# Designing a Helical Binder for the Active-Site Face of a Phosphatase

The target is a phosphohistidine phosphatase from Nocardiopsaceae, an enzyme that removes phosphate from histidine. Its site poses a mixed chemical problem. Arginines R9, R58 and R24 and histidines H10 and H109 create a polar, largely positive region, while P15, L16, Y83 and P111 offer greasier surfaces. The loop from T17 to D21 adds exposed backbone and acidic groups. A binder must satisfy all of these at once.

All structures and rankings below are a computer model's predictions, not laboratory observations.

Target sequence: MTKRLIVLRHAQAEPLTDGSDHERSLTPEGRDQARAAGAALASDGVVPDHVACSTALRARQTFELVAQALPHSPSADYERDLYGADVSTALELITRTDPEVETLLVVGHNPTMAQLVAAFMPDEPLDSFPTAGLAVIDLEVEWLYAAPGTGAVRLLT

The starting binder is a small helical protein whose first helix supplies most of the contacts.

Starting binder sequence: MTYEELKEAVRKFVAEDFPDLVNNYFKHPKDPQLITKEEVDEIIDYNWDFLAIEFGLEDTEENKELLKELFAEAMKLYYPLFQQ

Predicted structure:
Amino acid sequence: MTKRLIVLRHAQAEPLTDGSDHERSLTPEGRDQARAAGAALASDGVVPDHVACSTALRARQTFELVAQALPHSPSADYERDLYGADVSTALELITRTDPEVETLLVVGHNPTMAQLVAAFMPDEPLDSFPTAGLAVIDLEVEWLYAAPGTGAVRLLT
Amino acid sequence: MTYEELKEAVRKFVAEDFPDLVNNYFKHPKDPQLITKEEVDEIIDYNWDFLAIEFGLEDTEENKELLKELFAEAMKLYYPLFQQ
Repeated sequence: MTKRLIVLRHAQAEPLTDGSDHERSLTPEGRDQARAAGAALASDGVVPDHVACSTALRARQTFELVAQALPHSPSADYERDLYGADVSTALELITRTDPEVETLLVVGHNPTMAQLVAAFMPDEPLDSFPTAGLAVIDLEVEWLYAAPGTGAVRLLT
Repeated sequence: MTYEELKEAVRKFVAEDFPDLVNNYFKHPKDPQLITKEEVDEIIDYNWDFLAIEFGLEDTEENKELLKELFAEAMKLYYPLFQQ
């Protein structure tokens, strides 16, 4: 019984200006990063059946571009709590995932996404988790028990 | 990385990525213009291991202080309401 957690940091976003941080769009380079992340996920053969995505526009745009590489569209929840979340909040969200979900994609922000990935890598340092950084965590437990030490990480980007 | 390359990298980070670190530190969305120099320094301290890797810096007090100075300069450049 194996669950998969896919962790995705949003791609490169336009600088914050006088507008809202929540509504910052991806740069052209960020869009290319997101498409490449989608290709990497498709090449790995891992397909999410559910998504928890930050409400921030840059996260939603990243997810939409990644999804273009998928064979079918997953169901998605847009989570305000992933905008500005700490790692414990992200883990709580993961543990509440419907038991019928086999593969969950989480789309969010650093440092939280990097910290989430690093929590599953206790024996090796995480050197970086860049914009559009993508990792797959093969969990040995049900979602309810997901925690540091309960899975193994593969970095895809 | 030369000093000028580091300065430019910090400016880019402050404009594009630092808002995420601010939101994370306060655990809610927070306008970077409204934080203090002390809070910038606290966020750098809190994230130092991550930031040292990000900028290719050895873990020394000298480099930490250098990064704090460069962040303060970048904050003034991008955020007109930022006060030291």

## 1. E16Y, N24S, Q33R and Y78R

The first design combined E16Y and N24S in helix 1, Q33R in a loop and Y78R in helix 3. It was a better predicted binder than the start, so all four substitutions were carried forward. Binder Y16 packed on target Q12 and P15, where E16 had touched only P15. S24 kept its packing on P111 but lost N24's hydrogen bonds to T112 and the A85 backbone. The side chain of R33, replacing an idle glutamine, bonded to the backbone of T17, D18 and G19, and that of R78 to the backbone of L16. Arginine's several hydrogen-bonding groups probably suit this exposed loop, though the four effects were not separated.

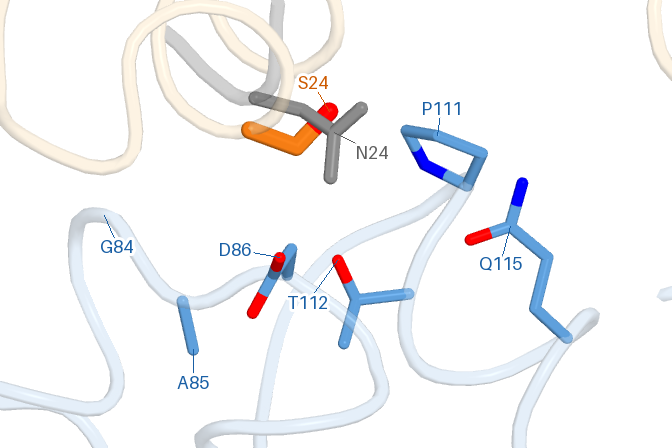
Close-up of N24S, with the old side chain in gray, the new one in orange and target residues, including P111 and T112, in blue. These views use one predicted model apiece and draw its polar contacts as dashes; the description keeps to bonds found in a majority of the models.

## 2. P19L, K27P, F50L and Y79N

This design changed P19 in helix 1, K27 and Y79 in loops, and F50 in helix 2. It was far inferior by the score, and the working design stood. L19 still packed on target L16 and also reached D21, and L50 still packed on P111. P27, however, lost the salt bridge that K27 had made with D86, which an uncharged proline cannot replace; that may have contributed. N79 made no steady contact.

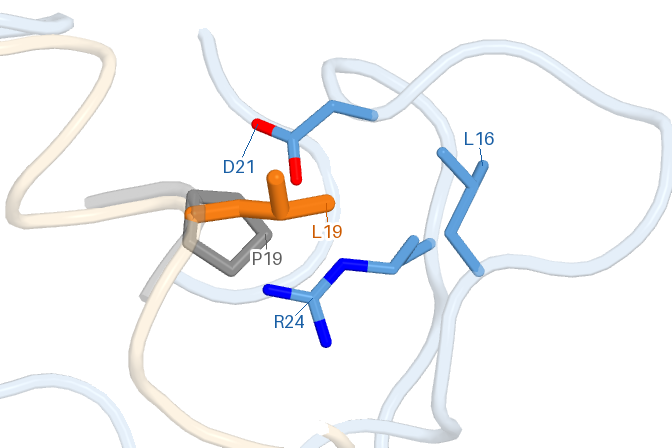
Close-up of P19L beside target residues L16, D21 and R24.

## 3. H28A and P32V

Both substitutions lay in the loop after helix 1. The calculation ranked this design about level with the working design, which was kept. A28 retained the hydrogen bond to G84, as expected of a bond made backbone to backbone. V32 touched target L16 only lightly, where P32 had packed on it, and the neighboring P19 lost its own packing there.

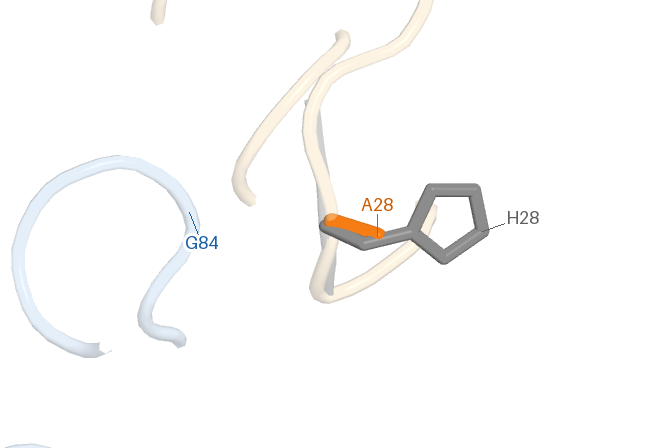
Close-up of H28A beside target residue G84.

## 4. D17W, S24A, P29Y and F50M

Here D17 and S24 in helix 1, P29 in a loop and F50 in helix 2 were replaced together. The combination was predicted to be highly damaging, and none of it was retained. The model gave no reliable placement for this design, so new contacts cannot be compared. In the working design, D17 formed a salt bridge with target R9; neutral tryptophan could not supply that charge, a plausible but unproven part of the loss.

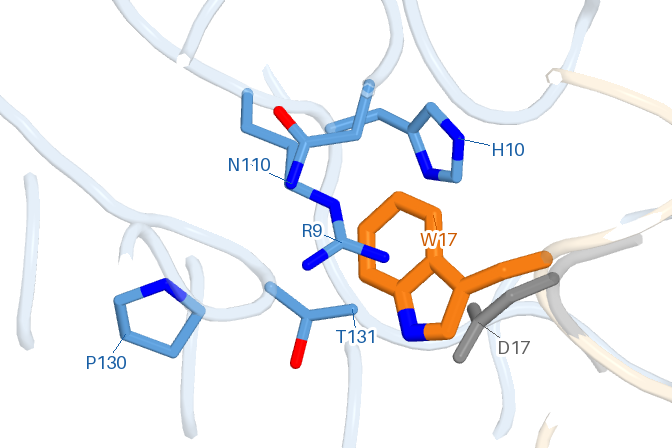
Close-up of D17W, laid onto the earlier design's pose, near target residues R9, H10 and T131.

## 5. A15L, Y16M, P19A and R33L

Three substitutions fell in helix 1 and one, R33L, in the following loop. The design ranked far lower, leaving the working design in place. M16 kept Y16's packing on Q12 and P15 and its backbone bond to R24. A19 lost the packing on L16, and L33 lost every steady contact R33 had made. Leucine's side chain cannot form hydrogen bonds, which probably explains part of the drop.

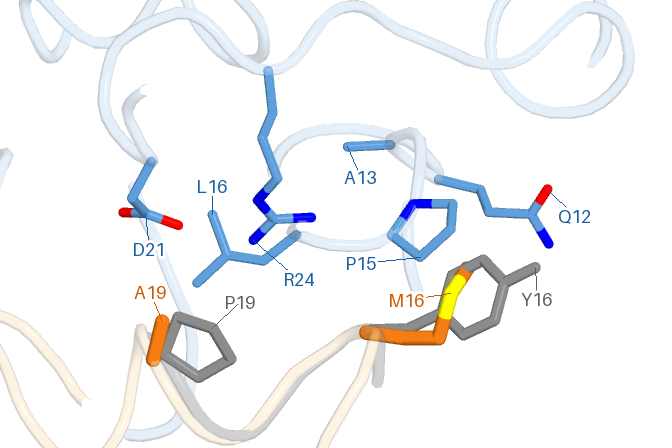
Close-up of Y16M and P19A beside target residues Q12, P15, L16 and R24.

## 6. A15V, N23S, I53F and R78F

The next design altered A15 and N23 in helix 1, I53 in helix 2 and R78 in helix 3. It was disfavored by the calculation, and the working design was unchanged. V15 packed on P15, and F53 still packed on D127, as I53 had. F78 lost the side-chain bond to the L16 backbone. Phenylalanine has no polar group to restore it, a likely contributor among four simultaneous changes.

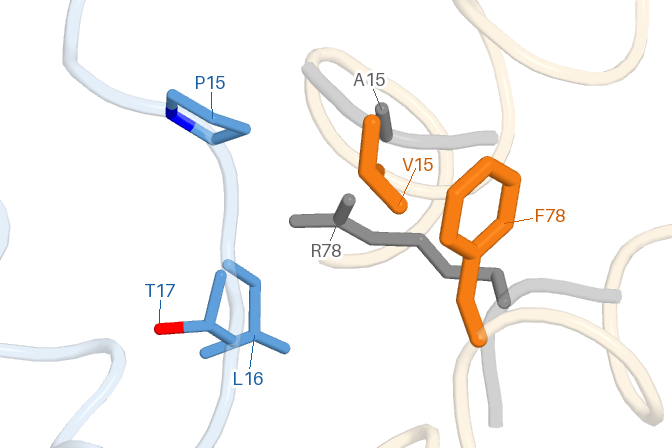
Close-up of A15V and R78F beside target residues P15, L16 and T17.

## 7. A15I, Y16F, D20E and R33L

Helix 1 received A15I, Y16F and D20E, and the loop received R33L. This was a far poorer predicted binder, and it was set aside. E20 kept the salt bridge with target R58, added one with R9 and still bonded to H10, but lost D20's bond to H109. F16 packed on P15 but no longer on Q12. L33 again had no steady contact, so the missing polar groups at 33 may have outweighed what E20 gained.

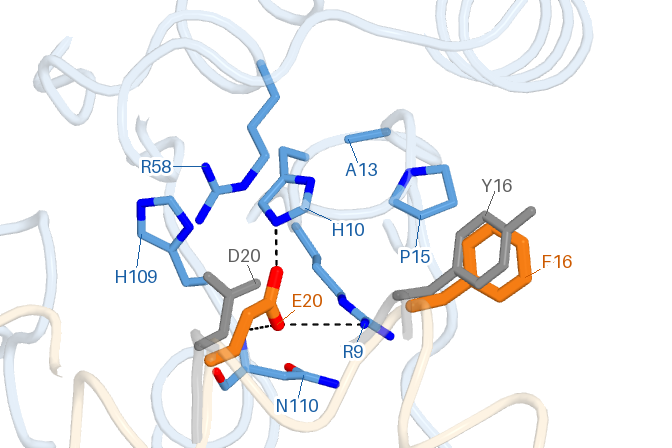
Close-up of D20E and Y16F beside target residues R9, H10, R58 and H109.

## 8. R33E and R78I

This pair replaced both arginines introduced in the first design. It ranked lower, and R33 and R78 stayed. Neither E33 nor I78 made a steady contact, so the bonds to the backbone of L16, T17, D18 and G19 all disappeared. Glutamate's negative charge is probably a poor match for a loop containing D18, although the pair leaves the two effects unseparated.

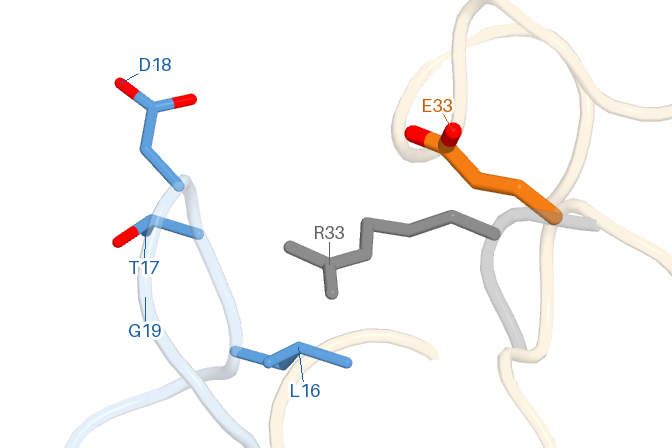
Close-up of R33E beside target residues L16, T17, D18 and G19.

## 9. D17Y and P32W

One substitution sat in helix 1 and the other in the loop after it. Together they were strongly disfavored by the calculation, and neither was adopted. W32 still packed on target L16. Y17 packed on T131 but gave up the salt bridge with R9, and a neutral side chain there probably leaves that arginine less well satisfied.

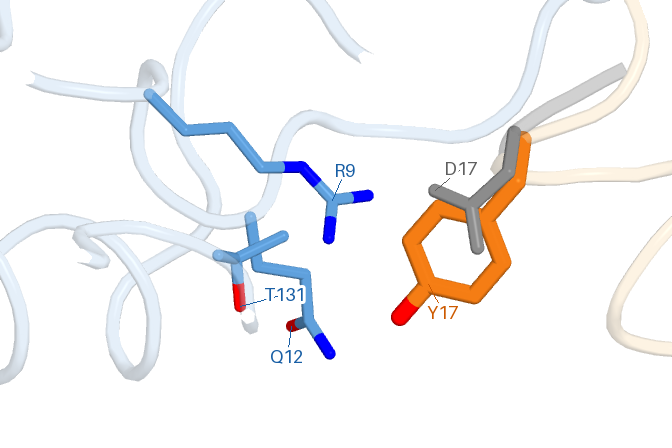
Close-up of D17Y beside target residues R9, Q12 and T131.

## 10. D17N, L21F, N23R and R78E

Three changes fell in helix 1, with R78E in helix 3. The design was inferior by the score, and the working design persisted. N17 kept a hydrogen bond to R9 but not the salt bridge. F21 packed on N110 as well as P111. R23 paired with target D21 yet lay close to R58, where like charges repel, a possible cost. E78 made no steady contact.

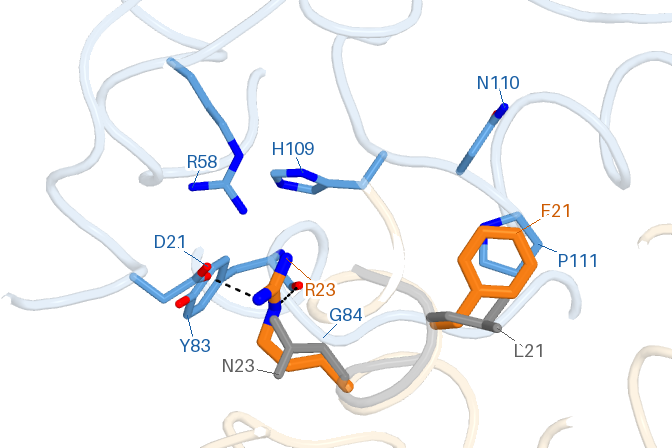
Close-up of N23R and L21F beside target residues D21, R58, Y83 and P111.

## 11. D20N and L21Q

These neighbors in helix 1 were changed together. The result ranked far lower, and both original residues were kept. N20 still bonded to H10 and R58 and packed on H109, but the salt bridge with R58 was gone. Q21 continued to pack on P111. Losing the negative charge beside R58 is a reasonable suspect, though L21Q cannot be excluded.

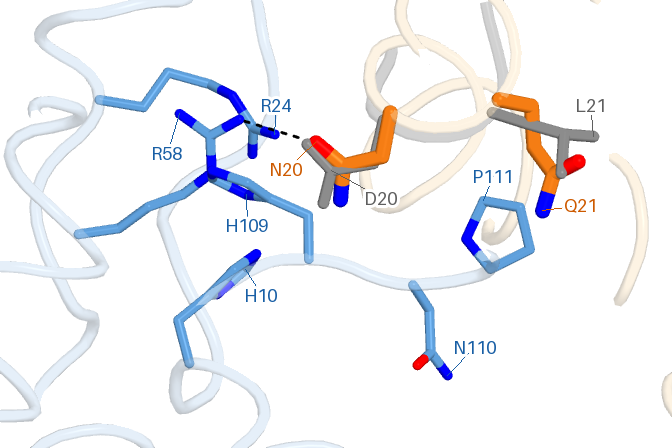
Close-up of D20N and L21Q beside target residues H10, R58, H109 and P111.

## 12. Y16F, P19M, L21Q and Y79R

Helix 1 carried three of these substitutions and a loop the fourth. The set was predicted to be severely damaging, so the working design remained. F16 and M19 still packed on P15 and L16 respectively, and Q21 on P111. R79 found no steady contact, while the unchanged R33 lost its bonds to T17 and G19. Polar glutamine may suit greasy P111 less well than leucine.

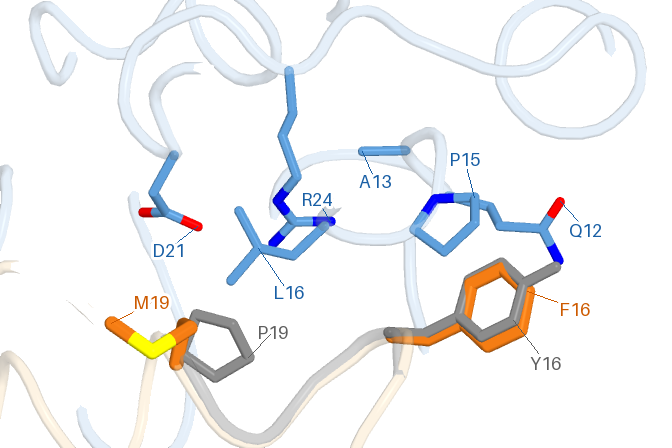
Close-up of Y16F and P19M beside target residues P15, L16, D21 and R24.

## 13. H28A and P29G

This design paired H28A, seen earlier, with P29G in the same loop. It was a better predicted binder, and both substitutions entered the working design. A28 packed on target Y83, while G29 made no steady contact. N23 gained packing on Y83 and a bond to D21, and D20 gained a salt bridge with R24. Against this, K27 lost D86 and D20 lost its bond to H109. The smaller residues may let the loop settle more easily, but the pair does not show which mattered.

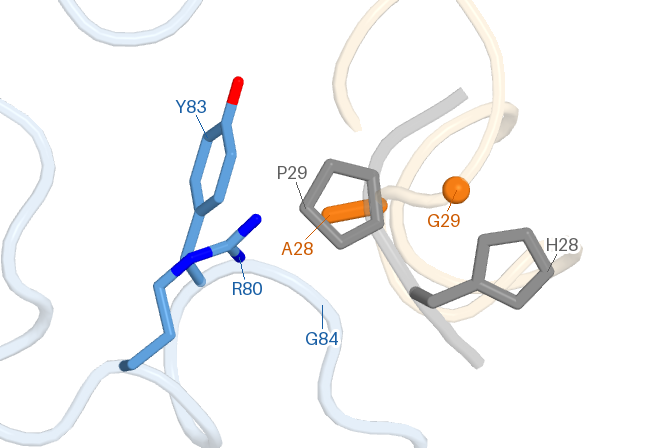
Close-up of H28A and P29G beside target residues R80, Y83 and G84.

## 14. Y16N, D17E, R78E and Y79A

Two helix 1 residues, R78 in helix 3 and Y79 in a loop were replaced. The design ranked lower, and the working design was retained. E17 preserved the salt bridge with R9, and N16 still packed on P15 but not Q12. E78 lost the bond to the L16 backbone, plausibly part of the penalty.

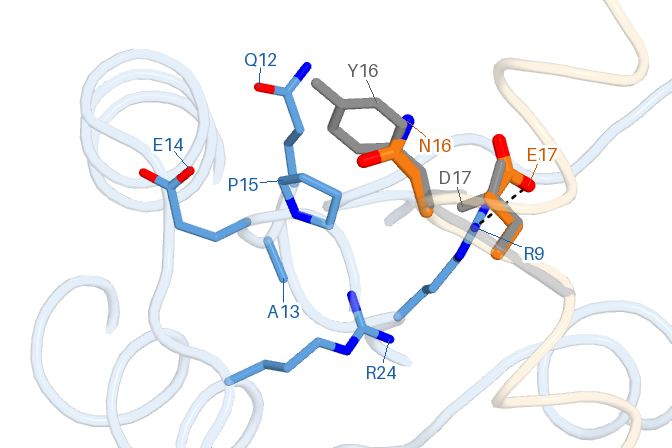
Close-up of Y16N and D17E beside target residues R9, Q12, P15 and R24.

## 15. Y16F, P19L, N23Q and E54F

Three substitutions lay in helix 1 and E54F in helix 2. The calculation placed this design far below the working design, which stood. F16 and L19 kept their packing, and Q23 packed on D21 and Y83 but lost N23's hydrogen bond to D21. F54 made no steady contact. These modest differences do not account for so large a drop.

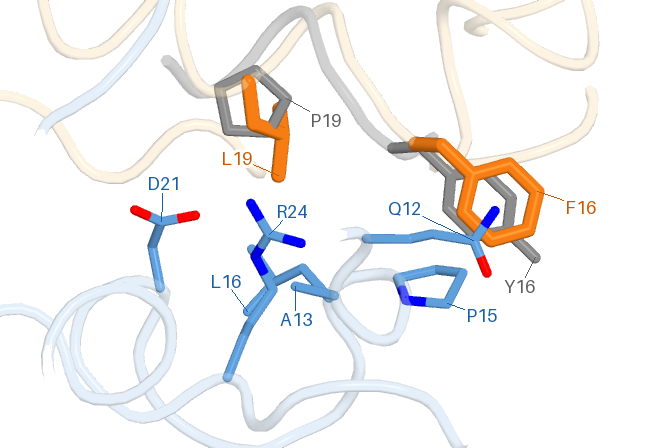
Close-up of Y16F and P19L beside target residues Q12, P15, L16 and R24.

## 16. A28F, E54I, R78N and Y79M

This design changed two loop residues, 28 and 79, along with E54 in helix 2 and R78 in helix 3. It was much the poorer predicted binder, and nothing was carried forward. F28 packed on Y83 and G84, but N23 lost its packing on Y83 and D20 its packing on H109. N78 made no steady contact. The bulk of phenylalanine may have disturbed its neighbors.

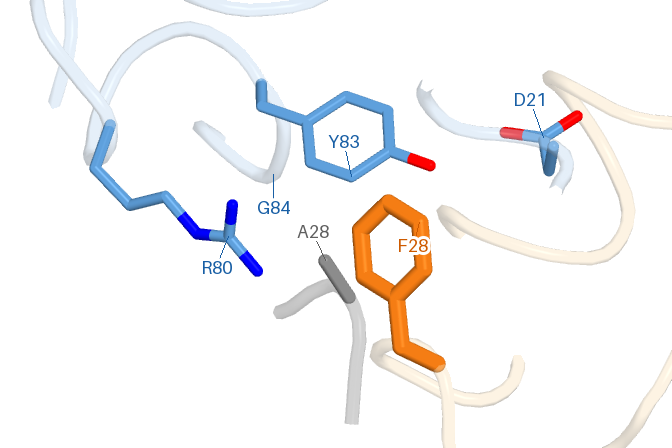
Close-up of A28F beside target residues D21, R80, Y83 and G84.

## 17. Y16F, D20Y, N23Q and P32A

Helix 1 took three substitutions and the loop took P32A. The group was far inferior by the score, and the working design held. Y20 packed on Y83, G84 and H109 but lost the salt bridges with R24 and R58, as well as the bond to H10. An aromatic ring cannot replace an acid's charge, a likely factor. A32 barely met L16.

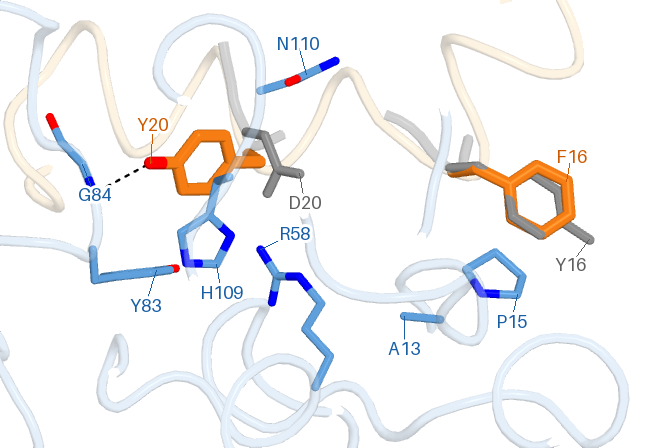
Close-up of D20Y and Y16F beside target residues P15, R58, Y83 and H109.

## 18. Y16K and N23L

Both substitutions were in helix 1. The pair was predicted to be damaging, and the working design was left as it was. K16 packed on P15 but no longer on Q12, while its backbone still bonded to R24. L23 packed on D21 and Y83 but, lacking a polar side chain, could not keep the hydrogen bond to D21, which may have mattered.

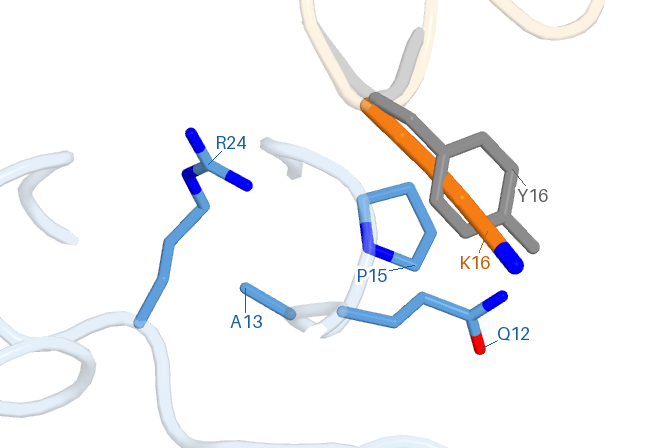
Close-up of Y16K beside target residues Q12, P15 and R24.

## The best design and what the target wants

The best-ranked design was the one reached with H28A and P29G. It carried E16Y, N24S, H28A, P29G, Q33R and Y78R, and ranked far above the start.

Final binder sequence: MTYEELKEAVRKFVAYDFPDLVNSYFKAGKDPRLITKEEVDEIIDYNWDFLAIEFGLEDTEENKELLKELFAEAMKLRYPLFQQ

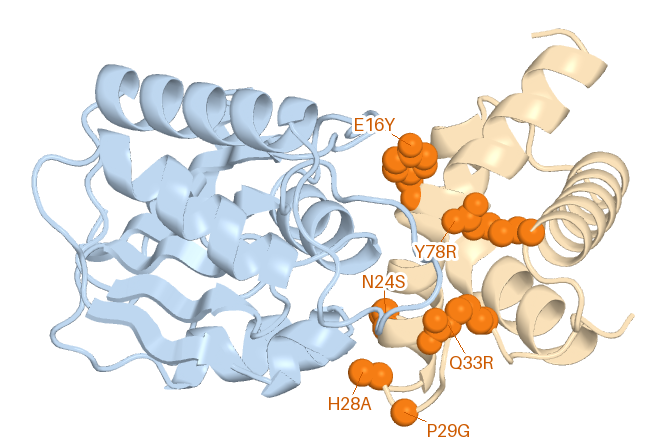
The whole final complex, with the target in pale blue, the binder in pale orange and the side chains that differ from the start as orange spheres.

The predictions favor a first helix that presents acids to the target's positive region: D17 toward R9, and D20 toward R24, R58 and H10. No replacement at either position ranked higher, even when the charge was kept, so shape may matter too. L21 and F50 supply greasy packing around P111, and P19 packs on L16. Y16 lies on Q12 and P15, and N23 reaches D21 and Y83.

Along the L16 to G19 loop, the predictions favor arginine at 33 and 78, whose side chains bond to the backbone; greasy or acidic replacements lost those bonds in lower-ranked designs. Positions 28 and 29 seem to want small residues, and position 32 tolerated valine when paired with H28A.

What to avoid, then, is neutralizing the acids, removing the arginines or adding bulk at 28. Most substitutions were tested in groups, so these are preferences of the model, not proven rules.